# Fitting a nanobody to a TonB C-terminal domain

A glutamate stands on a strand beside a hydrophobic patch of valine, isoleucine and leucine. It marks the binding site on our target, a TonB C-terminal domain-containing protein from Stenotrophomonas. The binder is a 116-residue nanobody. All structures and binding changes described here are computed predictions, not observations.

Target sequence: MIGETADVEPKPVEKLPHFPRSIWMRSGSSLTCVVVVLDETGRPQEAIVSYPSRMGLTEQEKQVILSVQWTPAQVGGQVRPSLVSMDFEVR

Starting nanobody: EVQLQASGGGLVQAGGSLRLSCAASRSLSEFIELGWYRQAPGKQRELVASILVGVYLSYPDSVKGRFAISRDNAENTVYLQMNSLKPEDTAVYYCNTADFGFQSFWGQGTQVTVSS

The two are predicted to dock like this:
């Protein structure tokens, strides 16, 4: 995955849904970063908070994040599982 | 700086097994991705096993069911168990990690040779 430089990066297939406001309310930070695992078809399989550390996602928050379909990553013209980052900033 | 030391390669008969080890100079919890790659002469480097976000295991079809990636957090070591080895598994095997900033780090390779 990251050890292979992607020729084609994943992109959301449709407009992103409303992100859970509860993530911002619980993080205590102006920035919350979520990493999502995509399979070789671009389907989300797992999501974690990468910043702030030790923060979790509620089941409802996870379902919203995992509902986003992506185009798959490609390396050398072949589809691969990958990671994408979703950053949530509060002004 | 991240340093990775791969070991465990060697010569093995077809049908045999080997376990590769990759010792990391930092805690494995600092990495969002752990992986093993291989490169045979005249071929492009290919992924053979990965752990994503500590839990998602991925293998290409060519090794699925025969290879297993695992880790020991206390020893800061990533493993690749290779079973039912075939001559086409002959390659130099590399371990690779990525941190939460998506910076990639490579170890030196270890040669695996599978005789028919």
């Amino acid at each position: 995955m990251i050890g292979e430089t992607a020729d084609v990066e994943p992109k959301p297939v449709e407009k992103l849904p409303h992100f859970p406001r509860s993530i911002w309310m619980r993080s205590g930070s102006s920035l919350t970063c979520v990493v999502v695992v995509l399979d070789e078809t671009g389907r989300p399989q797992e999501a974690i908070v990468s910043y702030p550390s030790r923060m979790g996602l509620t089941e409802q928050e996870k379902q919203v994040i995992l509902s986003v379909q992506w185009t798959p990553a490609q390396v050398g013209g072949q589809v691969r599982p990958s990671l994408v980052s979703m950053d949530f900033e509060v002004r | 700086e991240v340093q990775l030391q791969a070991s465990g390669g060697g010569l093995v008969q077809a049908g045999g097994s080997l376990r590769l080890s990759c010792a990391a100079s930092r805690s494995l919890s600092e990495f969002i991705e752990l992986g093993w790659y291989r490169q045979a002469p005249g071929k492009q480097r290919e992924l053979v096993a990965s752990i994503l976000v500590g839990v998602y295991l991925s293998y290409p079809d060519s090794v699925k069911g025969r290879f297993a990636i695992s880790r020991d957090n206390a020893e800061n070591t990533v493993y690749l168990q290779m079973n039912s080895l075939k001559p086409e598994d002959t390659a130099v095997y590399y371990c690779n990690t990525a941190d939460f900033g998506f910076q990639s780090f490579w170890g030196q390779g270890t040669q695996v040779t599978v005789s028919s």

Numbering runs sequentially along each chain rather than by an antibody scheme, and residues belong to the binder unless labelled as the target's.

At the start, CDR1 and CDR3 rest on target I2 and V35, with CDR3 also reaching target I48 and S50. CDR2 spreads over target V37, P81 and the glutamate, E46, while framework residues meet the target's N-terminal segment. Each mutant is made from the best design so far, the incumbent, and compared with it.

## 1. S50Y, L52F and F100R

With S50Y, L52F and F100R, predicted binding falls sharply. In the incumbent, S50 grazes target M1, L52 lies against target M1, V37 and L83, and F100 covers target I48 and S50. The mutant has no reliable pose. Crowding in CDR2 or the new charge in CDR3 could be responsible.

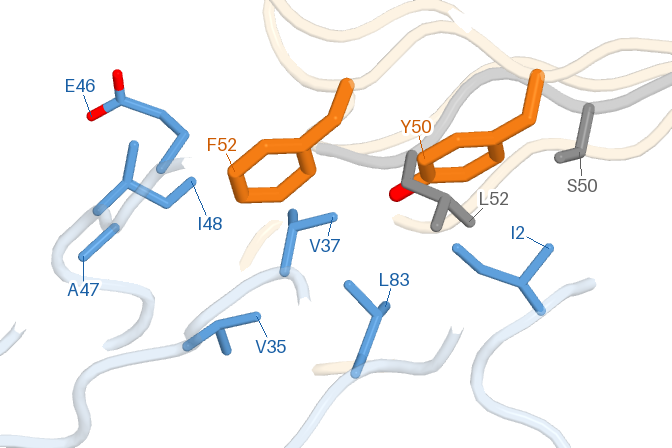
L52F and S50Y near target V37, I48 and L83, with old side chains gray, new ones orange and target residues blue. These views use one predicted model apiece and draw its polar contacts as dashes; only those that persist from model to model count as bonds in the text.

## 2. I32W

According to the prediction, I32W makes the binder far worse at holding the target. The CDR1 isoleucine rests on target V35, whereas the tryptophan mutant cannot be placed with confidence. This substitution acts alone, and the likely inference is that the space cannot take an indole ring.

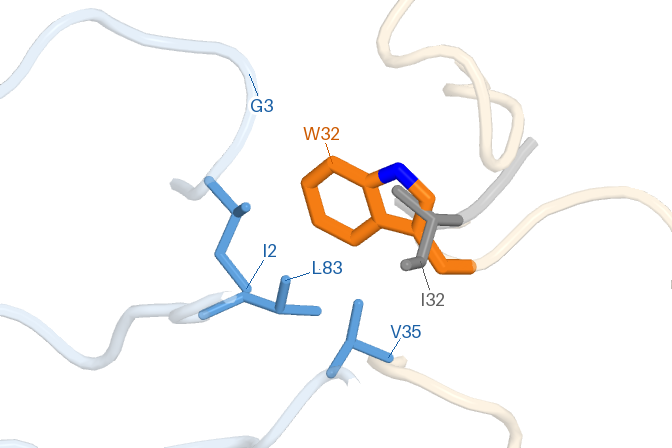
I32W beside target I2, V35 and L83.

## 3. Y56M, F102A and S104N

Modelled engagement of the target by the Y56M/F102A/S104N mutant wanes steeply. Y56 ordinarily meets target V37, Q45 and P81, F102 meets target I2 and V35, and S104 skims target I2. No dependable complex emerges, perhaps because two aromatic contacts are removed at once.

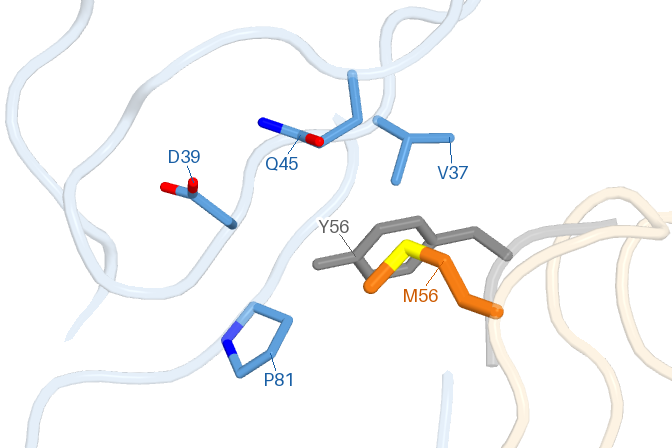
Y56M with target V37, D39, Q45 and P81.

## 4. L52F, Y56N and S104Y

The L52F/Y56N/S104Y mutant is expected to be much less able to bind. Its pose is uncertain. Both CDR2 residues that lie on target V37 change, one growing and the other becoming small and polar, while a ring arrives near target I2. Their effects cannot be separated.

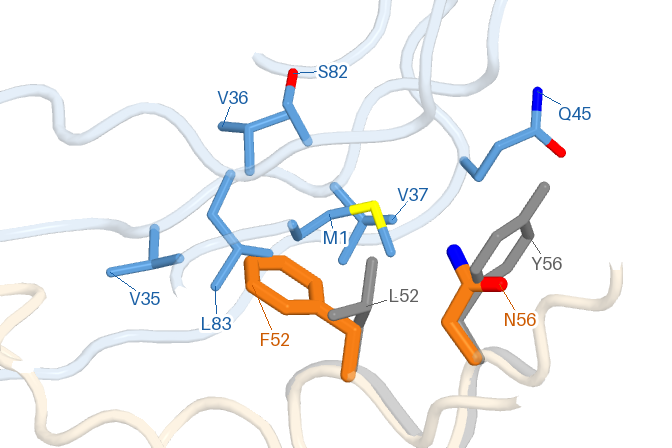
L52F and Y56N, laid onto the earlier design's pose, near target V37, Q45 and L83.

## 5. V55S and F100M

V55S with F100M gives a predicted improvement on the incumbent. Serine only brushes target E46, where valine pressed against it, and methionine keeps the phenylalanine's contacts with target I48 and S50. Elsewhere, I32 gains target I2, S50 gains target M1, and Y56 gains target D39. A polar neighbor may suit the glutamate better, or flexible methionine may let the loops settle. This mutant becomes the incumbent.

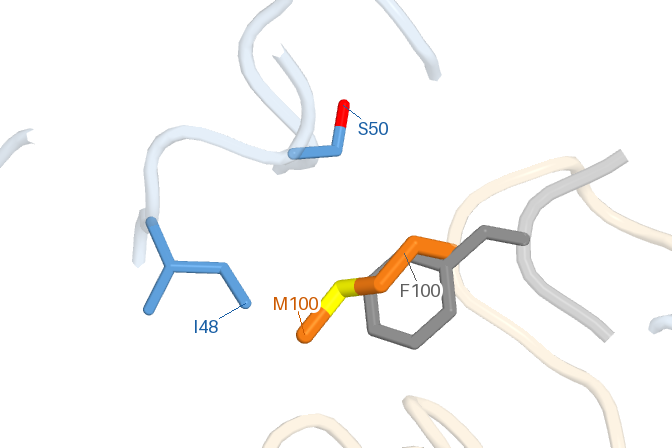
F100M beside target I48 and S50.

## 6. G54E

The computed effect of G54E on binding is favorable. Glycine has no steady contact, but E54 forms a backbone hydrogen bond to target E46, as S55 now does too. M100 lets go of target I48. The substitution brings two negative charges close together, so the gain plausibly comes from backbone geometry, since replacing glycine restricts a loop's conformations. G54E is carried forward.

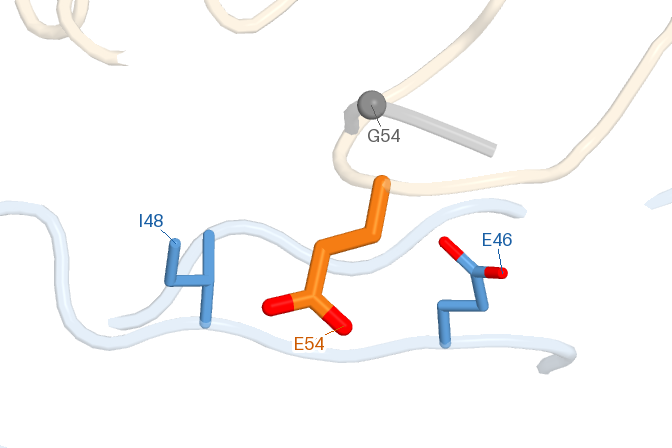
G54E with target E46 and I48.

## 7. E33A, V53G and S104N

With E33A, V53G and S104N, predicted binding rises greatly. E33 gives up its contact with target M1 and its hydrogen bond to the backbone of target I2. A33 lies against that isoleucine, and framework Y37 now bonds to its backbone. G53 largely withdraws from target V37 and I48, while N104 bonds to the backbone of target G3.

Neighbors shift too: I32 trades target I2 for I48, L52 trades target L83 for P81, and A98 leaves target I2. The smaller side chains may permit a better fit, though no substitution is isolated. All three enter the incumbent.

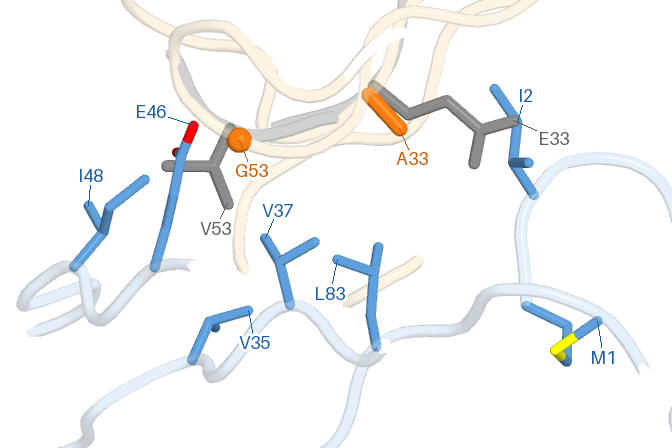
V53G and E33A near target M1, I2, V37 and I48.

## 8. I32F, L52D and F102W

The prediction is that I32F, L52D and F102W together greatly weaken the binder's hold. In the incumbent, I32 lies on target V35, I48 and L83, L52 on target V37, P81 and S82, and F102 on target V35 and L83 through S85. The mutant finds no convincing pose. Larger rings may crowd this surface, and aspartate is costly to bury against it.

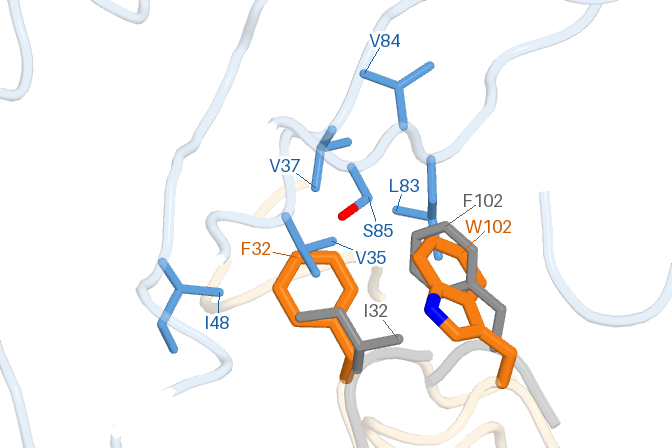
F102W and I32F with target V35, I48, L83 and S85.

## 9. L52F and Y56I

Predicted engagement by the L52F/Y56I mutant drops steeply. F52 reaches target I2 and L83 but leaves target V37. I56 retains target V37, Q45 and P81, yet loses the tyrosine's contact with target D39, its hydrogen bond to target E40 and its backbone bond to target E46. Y37 and W106 also leave target G3. Hydrophobic contact alone seems a poor replacement for this polar network.

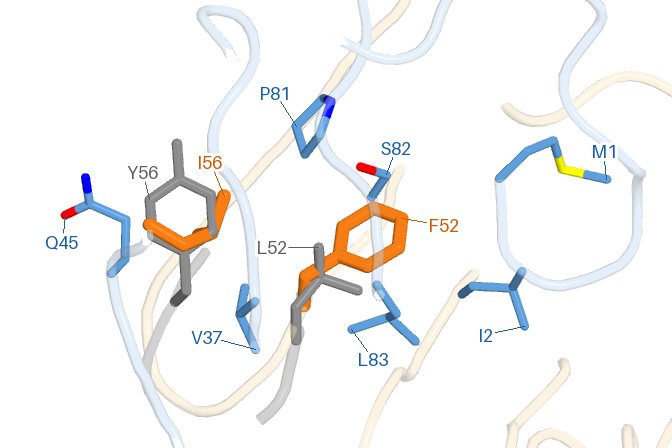
L52F and Y56I near target V37, Q45, P81 and L83.

## 10. I32T, E54K and F102P

The I32T/E54K/F102P mutant is predicted to be far less able to bind. T32 keeps only target V35, and P102 abandons the hydrophobic patch, merely grazing target T5. K54 preserves the backbone bond to target E46 and the contact with target I48. Lost packing is thus a likelier cause than the charge reversal.

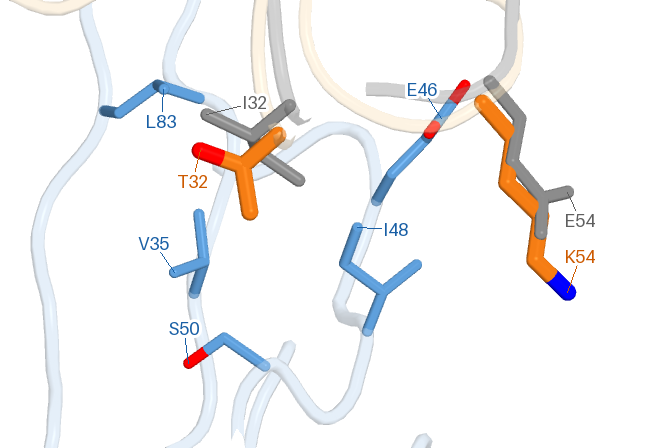
I32T and E54K with target V35, E46, I48 and L83.

## 11. S58F, F102P and N104F

S58F, F102P and N104F mark a large computed regression from the incumbent. F58 meets target E40, R80 and P81, where serine scarcely reaches the proline. F104 exchanges a hydrogen bond for packing on target I2 and G3. P102, however, has no steady contact. The added rings apparently cannot offset what proline does to CDR3's packing or shape.

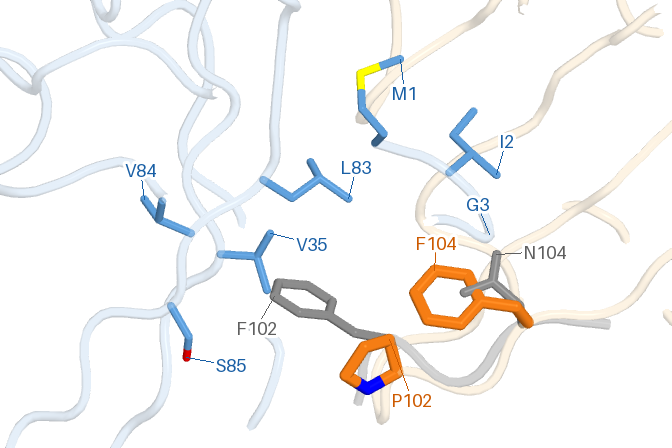
N104F and F102P near target I2, G3, V35 and L83.

## 12. Y56N and F102V

The effect of Y56N with F102V on predicted binding is strongly detrimental. No trustworthy pose remains. Asparagine can form hydrogen bonds but is probably too short to span target V37, E40 and P81 as tyrosine does, and valine offers less surface to target V35 and L83.

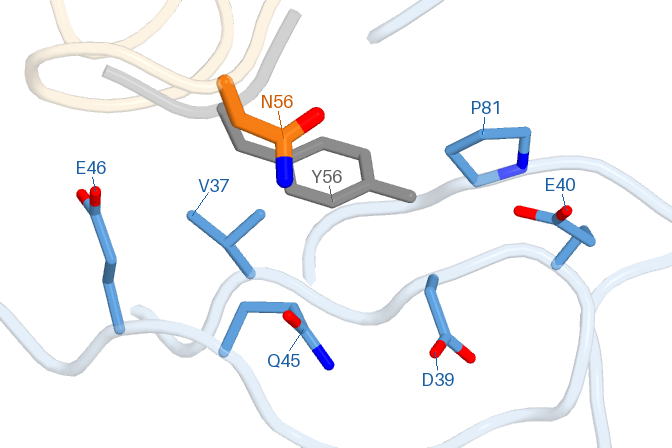
Y56N with target V37, E40, E46 and P81.

## 13. N96W and M100S

With N96W and M100S, expected binding goes down a long way. These CDR3 positions ordinarily touch target I2 and target S50, respectively, but the mutant's placement is unresolved. Tryptophan may crowd the target's N-terminal segment, although the shortening at 100 could also matter.

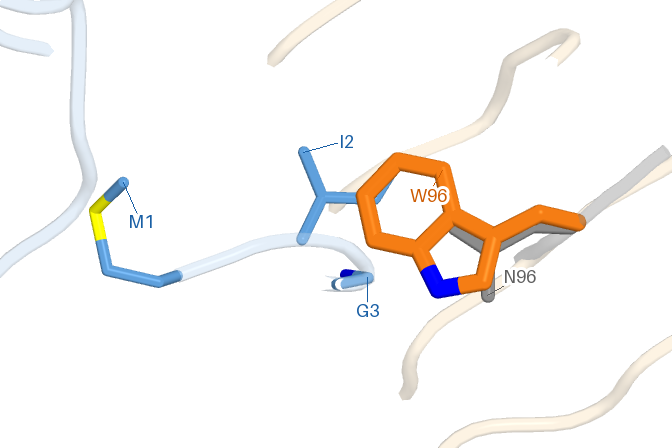
N96W, laid onto the earlier design's pose, beside target M1, I2 and G3.

## 14. I32L, G53M and S55R

According to the prediction, I32L, G53M and S55R leave the binder with a much poorer hold. L32 loses target I48 and L83, which M53 now touches along with target V37, E46 and A47. R55 forms a salt bridge with target E46 in place of serine's hydrogen bonds, but E54 and Y56 lose their backbone bonds to that residue. The added bulk may push CDR2 off the strand, a cost that new contacts do not repay.

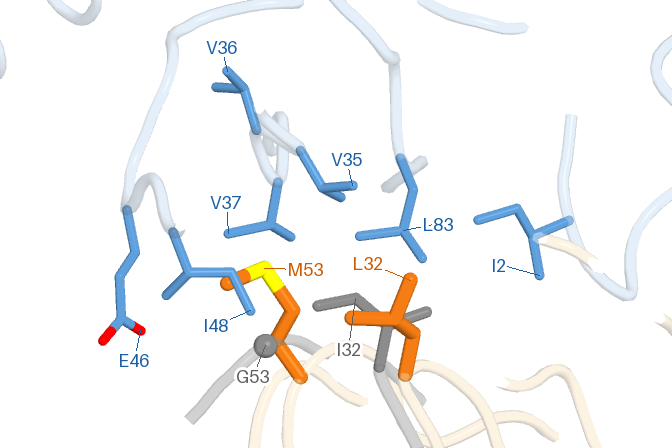
G53M and I32L among target V35, V37, E46, I48 and L83.

## 15. L34G and S58G

Computed engagement by the L34G/S58G mutant wanes. Position 34 skims target I2 before and after, position 58 loses its faint contact with target P81, and Y37 leaves target E4. These small changes hardly explain the result. Two glycines may loosen the nanobody itself.

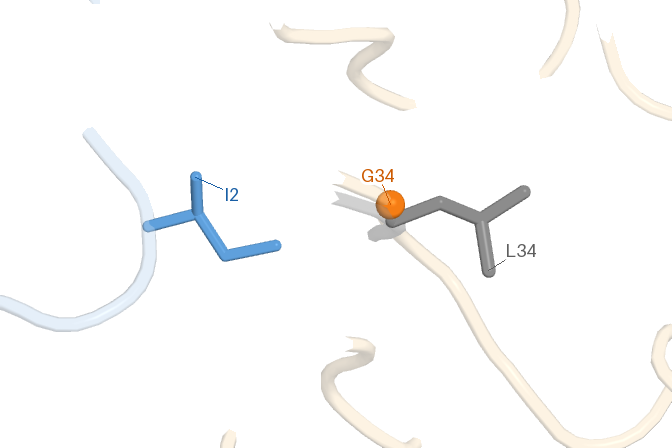
L34G beside target I2.

## 16. L52V, N96Y and N104V

The L52V/N96Y/N104V mutant is expected to bind far less well. It cannot be positioned reliably. Valine shortens the side chain facing target V37 and P81, and the side-chain bond from 104 to target G3 becomes impossible. As in mutant 13, a large ring at 96 may obstruct target I2.

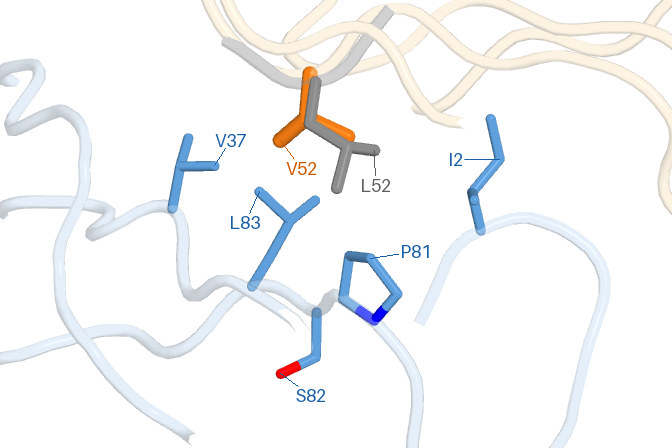
L52V, laid onto the earlier design's pose, near target V37, P81 and L83.

## 17. F102L

F102L brings essentially no predicted change from the incumbent. Leucine only brushes target V35 and L83, giving up the ring's contacts with target V84 and S85. Meanwhile, I32 leaves target L83 and L52 gains target I2. The ring itself therefore appears dispensable, which cautions against blaming earlier losses on position 102 alone. The incumbent keeps F102.

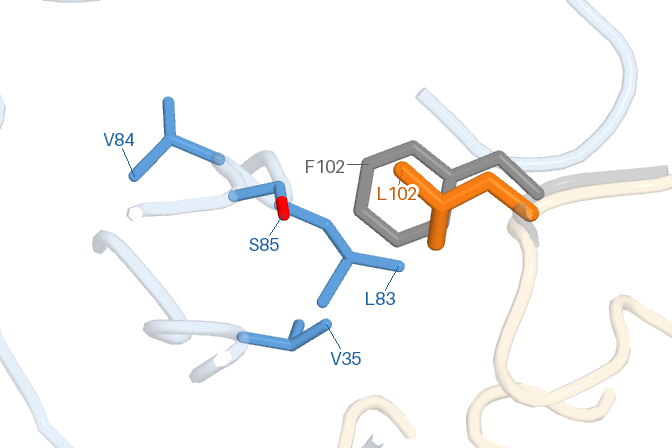
F102L with target V35, L83, V84 and S85.

## 18. N104I

The modelled effect of N104I on binding is about neutral. The hydrogen bond to the backbone of target G3 gives way to hydrophobic contact with target I2. Either the two are of similar worth or neither contributes much. N104 stays.

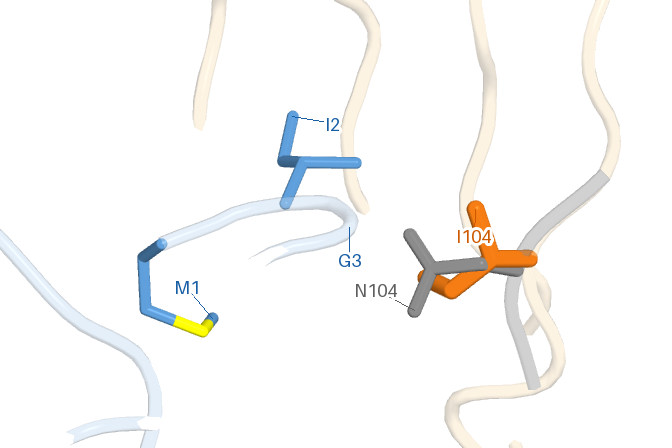
N104I beside target M1, I2 and G3.

## 19. L34F, Y56E and F102N

With L34F, Y56E and F102N, predicted binding declines sharply. F34, like leucine, only grazes target I2. E56 still touches target V37, D39 and P81 but loses the hydrogen bonds to target E40 and E46, and its charge is probably unwelcome among these acids. N102 leaves the hydrophobic patch and just reaches target G3. The incumbent stands.

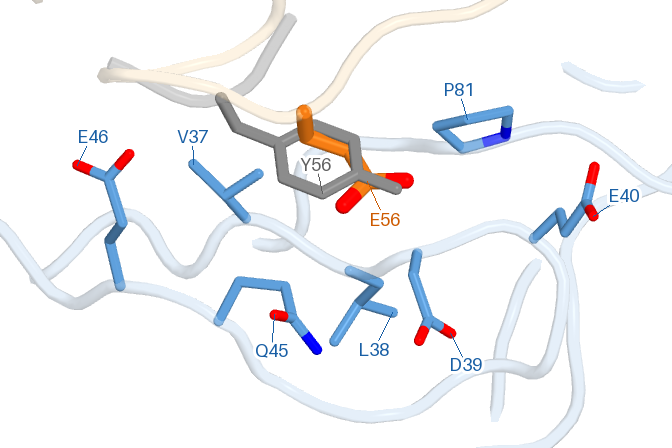
Y56E with target V37, D39, E40, E46 and P81.

## The resulting design

The best design overall is mutant 7, carrying E33A, V53G, G54E, V55S, F100M and S104N. Its interface is confidently modelled, and it is predicted to bind far better than the starting nanobody.

Final sequence: EVQLQASGGGLVQAGGSLRLSCAASRSLSEFIALGWYRQAPGKQRELVASILGESYLSYPDSVKGRFAISRDNAENTVYLQMNSLKPEDTAVYYCNTADMGFQNFWGQGTQVTVSS

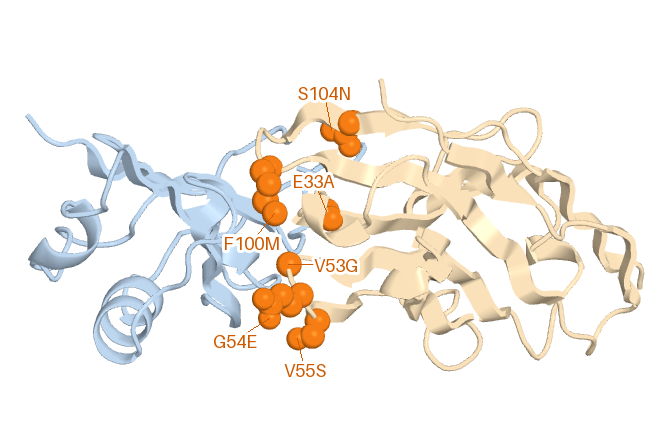
The whole final complex, target pale blue and binder pale orange, with side chains that differ from the start as orange spheres.

## What this target wants

The predictions favor closely fitted hydrophobic side chains over target V35, V37, I48 and L83: isoleucine at 32, leucine at 52, and phenylalanine or leucine at 102. They also favor backbone hydrogen bonds from positions 54 through 56 to target E46, achieved with glycine at 53, glutamate at 54 and serine at 55. Tyrosine at 56 combines packing on target V37 and P81 with a hydrogen bond to target E40, and every mutant replacing it fares much worse in the model.

The target's N-terminal segment appears to suit compact residues at 33 and 96, backed by framework Y37 and W106. Position 104 accepts asparagine or isoleucine, and methionine serves at 100 against target S50.

The clearest thing to avoid is tryptophan at 32. Evidence from combined substitutions also argues against bulk at 52, 53 and 96, acids at 52 and 56, proline or small residues at 102, and a salt bridge to target E46 made at the expense of the backbone bonds.